# Mutating a nanobody against an SbtR-like regulator

The target is an SbtR-like C-terminal domain-containing transcriptional regulator from Gordonia jinghuaiqii, possibly just one domain of it. The site is mostly helical and mixes nonpolar and charged side chains.

Target sequence: MRGLAEELRDSHLPAEALAQWVHRYTEFVGTKRGLASALHSGDPAFDALADHFVERLEPAVASLLEAGAEDLRPAVSASTLLHAIALLCQRVPGKELDYNQQMAGVFVDGLYRRRGDAGTRG

Starting nanobody (VHH): QVQLQESGGGLVQPGGSLRLSCAASGSGVKLDIVGWYRQAPGKQREPVAISLDEGTTAYAEPVKGRFTISRDNAQNKVYLQMNSLKPEDTAVYYCWLFDYEGEVDSWGQGTQVTVSS

The predicted pose of the binder on its target:
């Protein structure tokens, strides 16, 4: 995940780079059972584990956000983004990973200003 | 293709000690996050000890102060030193390996630990 962020940043427009990274992160979170098991153990000793894991990914996400900072609507921290996407990746009965990835994509799209945003209200 | 093999389990009396070992093999093995999980009869598999890196570890409350996770990144080995063992520590113990790039999320086949008088 960390190396991917640098490659995407260097080869894509910022919003596309973040969207592709988030798509891969959604797959990562949705399919990796060991980490999910530790995070959902119910033992508070492992709460700091989740924070440490997110902290190790934070620089990669911050780099992607910084690359597109002029086009961002809200000030969203890398940590806030990572936690928000993790919430969107929770299992929904009757839905597959595609559903979670679609919702994460909509979230990422919403972070960026679009040409004509002021005109779309009229 | 990563394979994990646990060893060092067995039968021990209450208060005794065991040292579990886990050998990781295969191409591209990387010890980013390593851990030990256990599964007692009729219960779900639960985390026991996790090492995020050389200096960051987390332990389940029932084992704090008694168990110590360690690693040898050069030899791709993970260890669990278990001291002051109690009957409630009886379980199959599984080694777990996970990398930050998300290429590996692997379990061993388990080693039985039985604490009985």

All structures and outcomes here are computed, and binding has not been measured. Numbering runs sequentially along each chain, not by an antibody scheme. Each candidate is made from and compared with the incumbent, the best design so far.

## L52V

What does shortening Leu52 in the binder's CDR2 do?

Prediction: The modelled interaction barely changes, so the starting design stays. Valine still rests against target Leu49 and His52. Binder Ile33 gains contact with Leu49, perhaps offsetting the lost salt bridge from binder Asp53 to target Arg56.

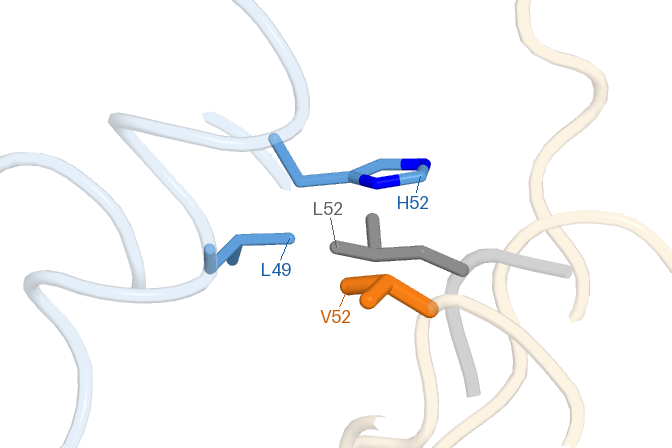
L52V beside target Leu49 and His52, with the old side chain gray, the new one orange and target residues blue. Here and below, any dashes link polar atoms that lie close in one sampled model; the text counts only contacts that most of the models share.

## A58L

How does leucine fare in place of CDR2's Ala58?

Prediction: The modelled interaction gets stronger, making this candidate the incumbent. Alanine touches only target Phe46, whereas leucine also reaches Ala48 and Leu49. This nonpolar patch may favor more bulk than a methyl group, although binder Ile50 and Leu52 lose contact with Leu49.

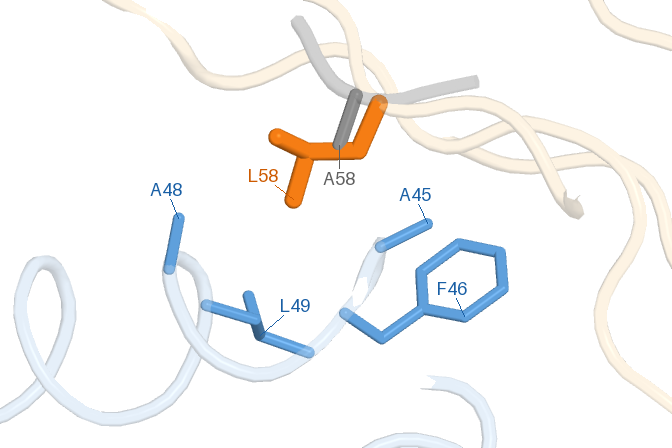
A58L with target Ala45, Phe46, Ala48 and Leu49.

## I50R

What if arginine replaces binder Ile50?

Prediction: A far weaker modelled interaction rules this candidate out. Isoleucine lies against target Phe46, where a long, charged side chain probably fits poorly. No reliable arrangement of the complex emerges, so arginine's contacts are unknown.

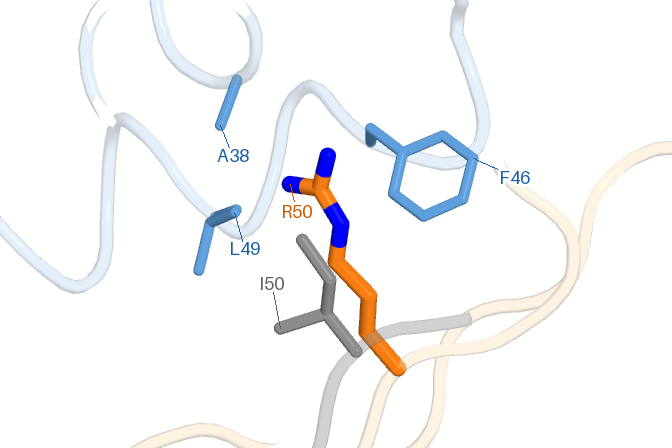
I50R with target Ala38, Phe46 and Leu49.

## E54T + L58I

What follows from these paired CDR2 mutations?

Prediction: The modelled interaction holds level, and neither is kept. Binder Glu54 hydrogen-bonds to target His52, which threonine only grazes. Binder Ile58 covers leucine's patch plus target Ala45.

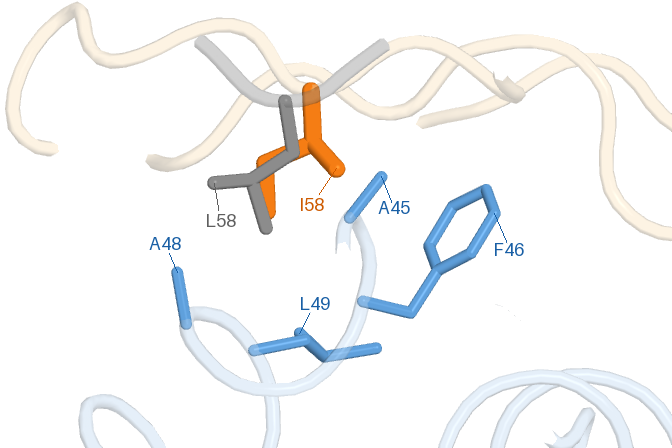
L58I with target Ala45, Phe46, Ala48 and Leu49.

## E54D + E101P

How does a shorter CDR2 acid combine with a CDR3 proline?

Prediction: There is little net change in the modelled interaction, and the incumbent stays. Binder Asp54 only brushes target His52, while proline gives up Glu101's salt bridge to target Arg2 and its hydrogen bonds to the N-terminal backbone. New contacts, including a salt bridge from binder Asp32 to target Arg56, may compensate.

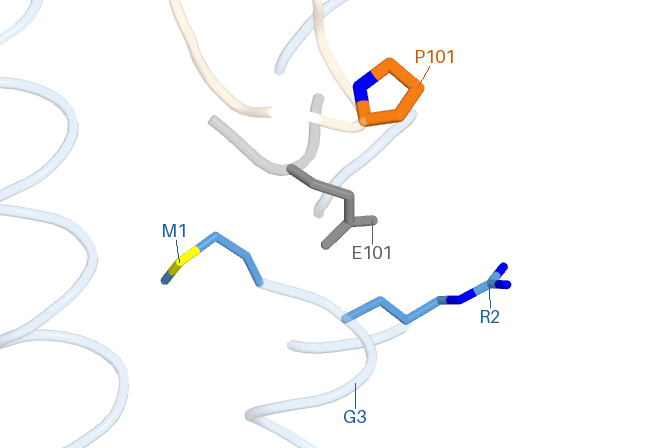
E101P with target Met1, Arg2 and Gly3.

## I50V

Does trimming binder Ile50 to valine matter?

Prediction: The modelled interaction is much the same, so isoleucine remains. Valine also contacts target Phe46. Given arginine's result, nonpolar character seems more important here than exact size.

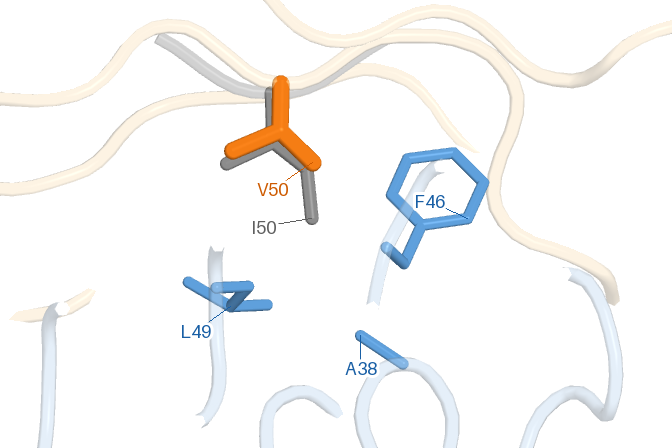
I50V with target Ala38, Phe46 and Leu49.

## E54D

What does aspartate at binder position 54 do alone?

Prediction: It strengthens the modelled interaction and joins A58L in the incumbent. Aspartate touches target His52 without glutamate's hydrogen bond, which does not explain the gain. The benefit may be indirect: binder Glu103 gains a salt bridge to target Arg24, and binder Asp105 a hydrogen bond to the backbone of target Gly34. E101P probably cancels this benefit in the earlier pair.

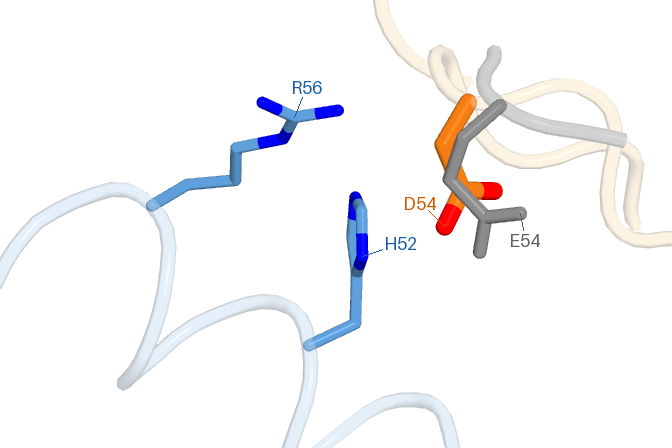
E54D with target His52 and Arg56.

## T56R + Y100F

What happens when CDR2 gains an arginine and CDR3 loses a hydroxyl?

Prediction: The modelled interaction hardly moves, and the pair is set aside. Binder Thr56 has no lasting contact, whereas arginine hydrogen-bonds to target His52 and forms a salt bridge with target Glu55. Binder Phe100 keeps tyrosine's contacts with target Phe53 and Arg56 and adds Leu57, but loses a backbone hydrogen bond to Met1.

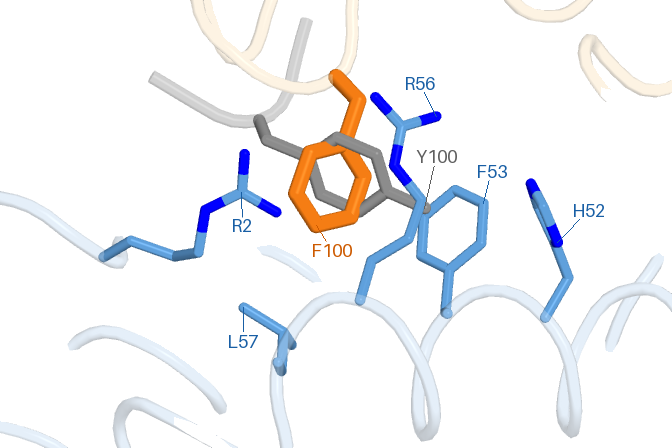
Y100F with target Arg2, His52, Phe53, Arg56 and Leu57.

## D54Q

How does glutamine compare with binder Asp54?

Prediction: The modelled interaction gets weaker, so aspartate stays. Glutamine leaves target His52 and merely skims Arg56, while binder Asp105 loses its hydrogen bonds to the target backbone. A short acid seems to suit this position, possibly by influencing how CDR3 sits.

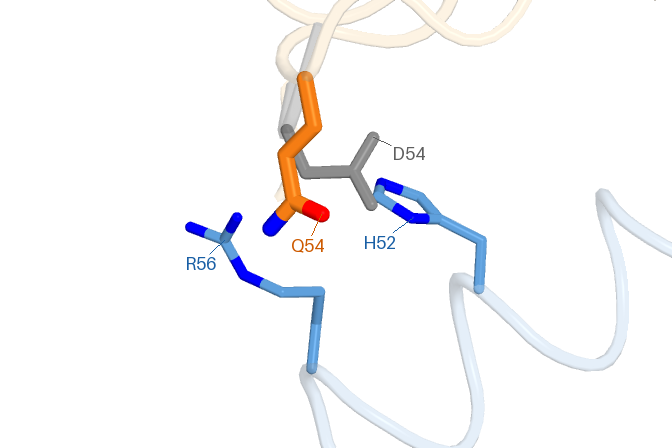
D54Q with target His52 and Arg56.

## V104E

What comes of replacing CDR3's Val104 with an acid?

Prediction: This mutation weakens the modelled interaction and is dropped. Valine has no consistent contact, while glutamate forms a salt bridge with target Lys32. However, binder Glu101 loses its bridge to target Arg2, and binder Tyr100 its backbone bond to target Met1. The new pairing may pull the loop away from those partners.

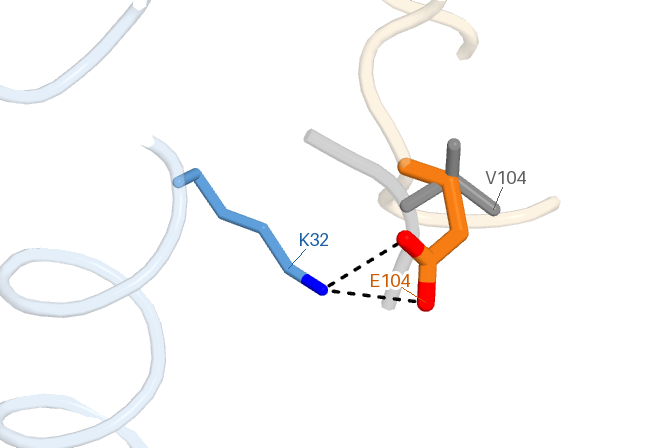
V104E with target Lys32.

## Y100F + D105E

How does CDR3 respond to phenylalanine together with a longer acid?

Prediction: A stronger modelled interaction makes this the incumbent. Binder Phe100 again adds target Leu57. Binder Glu105 keeps aspartate's hydrogen bonds to the backbone of target Gly34 and Leu35, extends them to Arg33 and rests against Lys32. Its extra reach plausibly helps, but neither mutation is tested alone, so the credit belongs to the pair.

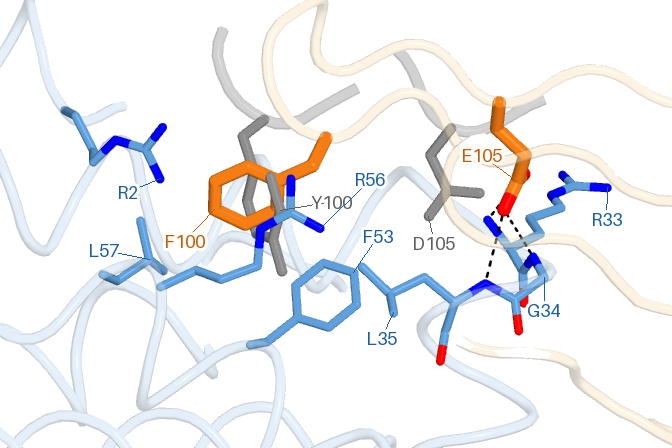
Y100F + D105E with target Arg33, Gly34, Leu35, Phe53, Arg56 and Leu57.

## E103V

What if binder Glu103 becomes valine?

Prediction: The modelled interaction weakens, and glutamate is retained. Valine preserves contact with target Met1, Phe28 and Lys32 but loses the salt bridge to Arg24 and the hydrogen bond to Met1's backbone. The carboxylate therefore appears to matter.

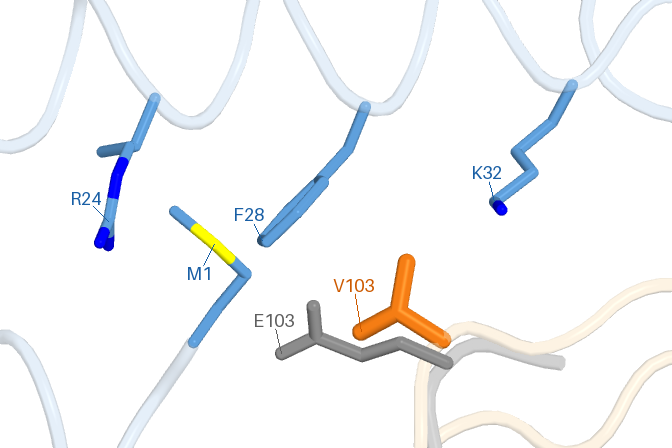
E103V with target Met1, Arg24, Phe28 and Lys32.

## E105L

What is the effect of leucine at binder position 105?

Prediction: The modelled interaction gets far weaker, and the incumbent stands. Leucine touches target Phe28, Lys32 and Leu35, but its side chain cannot make glutamate's hydrogen bonds to the backbone of Arg33 through Leu35. Nonpolar contact seems a poor substitute. Binder Asp32 also loses its salt bridge to target Arg56.

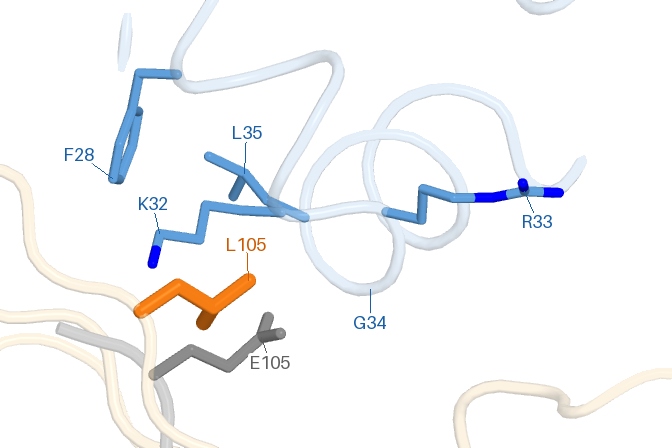
E105L with target Phe28, Lys32, Arg33, Gly34 and Leu35.

## L58Y + F100Q

How do a CDR2 tyrosine and a CDR3 glutamine fare together?

Prediction: They weaken the modelled interaction and are discarded. Binder Tyr58 keeps leucine's partners, while Gln100 trades contact with target Phe53, Arg56 and Leu57 for a hydrogen bond to His52. Losing the ring at 100 is a plausible cause, though tyrosine may contribute, and binder Glu103 also loses its bridge to target Arg24.

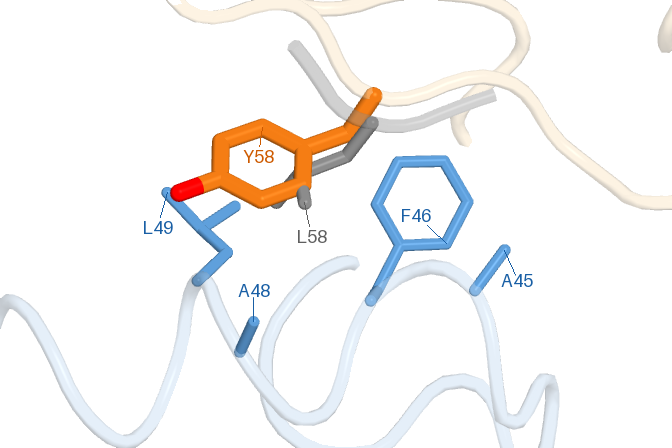
L58Y with target Ala45, Phe46, Ala48 and Leu49.

## F98I

What happens when isoleucine replaces CDR3's Phe98?

Prediction: The modelled interaction comes out weaker, so phenylalanine stays. Both residues contact target Phe28, Lys32 and Leu35, but only the ring also reaches Phe53. That wider span is probably its advantage.

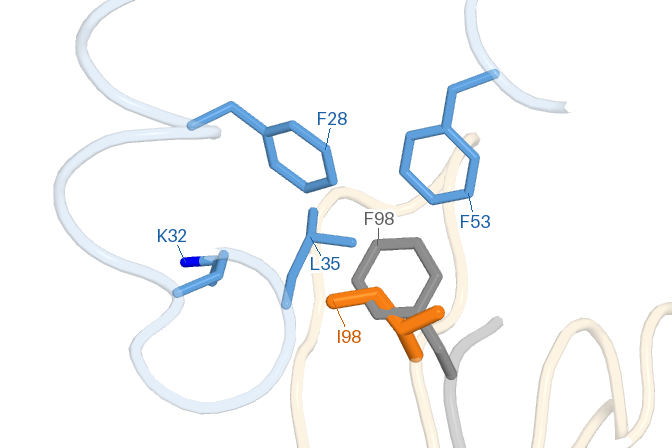
F98I with target Phe28, Lys32, Leu35 and Phe53.

## L58P

What does proline do at binder position 58?

Prediction: The modelled interaction is about equal, and leucine is kept. Proline retains target Phe46 but not Ala48 or Leu49. Binder Leu52 picks up Leu49, which may make up the difference.

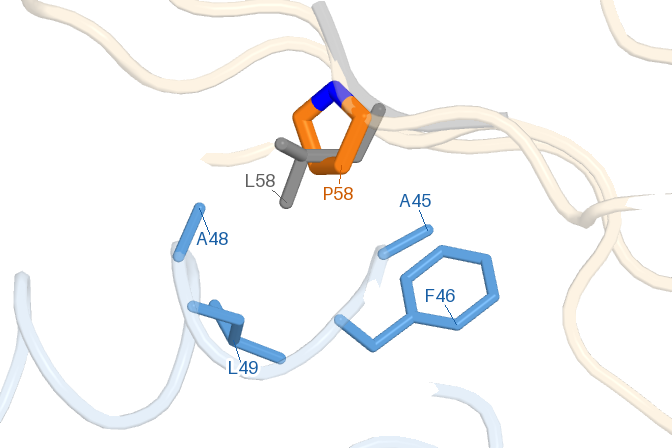
L58P with target Ala45, Phe46, Ala48 and Leu49.

## L58I

How does isoleucine alone compare with binder Leu58?

Prediction: With no clear change in the modelled interaction, the incumbent remains. Isoleucine contacts target Phe46, Ala48 and Leu49 and adds Ala45, while binder Ile33 loses Leu49. The patch appears to accept several nonpolar shapes.

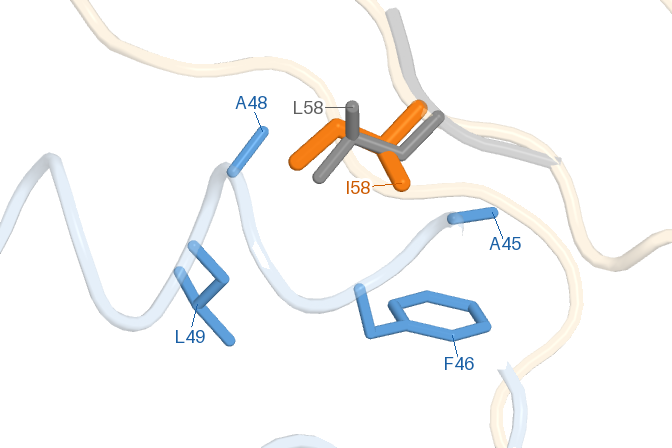
L58I with target Ala45, Phe46, Ala48 and Leu49.

## A58L + E54D + Y100F + D105E

The best design overall carries these four mutations. Its modelled interaction is far stronger than the starting design's, and its interface is predicted with moderate confidence.

Final sequence: QVQLQESGGGLVQPGGSLRLSCAASGSGVKLDIVGWYRQAPGKQREPVAISLDDGTTLYAEPVKGRFTISRDNAQNKVYLQMNSLKPEDTAVYYCWLFDFEGEVESWGQGTQVTVSS

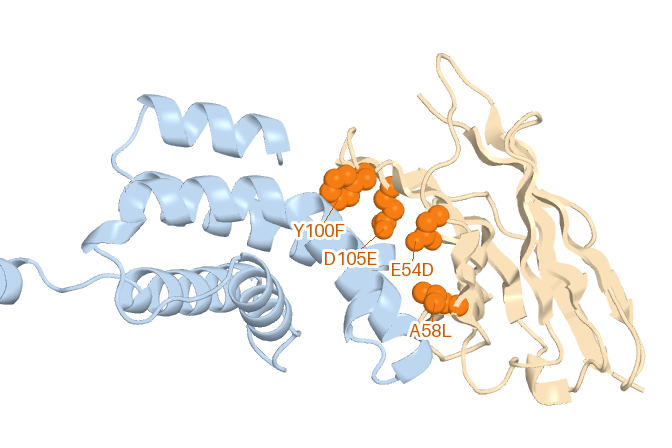
The final complex, with the target pale blue, the binder pale orange and side chains that differ from the start as orange spheres.

## What this target wants from a binder

The predictions favor nonpolar side chains against target Phe46: isoleucine or valine at binder position 50, and leucine, isoleucine or proline at 58. Near target Phe53, they favor aromatic rings at binder position 98 and probably 100.

They also favor well-placed acids on the binder: Glu105 against the backbone of target Arg33 through Leu35, Glu103 facing target Arg24, a short Asp54 and probably Glu101 beside target Arg2.

The largest predicted losses come from arginine at binder position 50 and leucine at 105. Glutamine at 54, isoleucine at 98 and valine at 103 are also best avoided, as is glutamate at 104, which weakens the modelled interaction despite adding a salt bridge.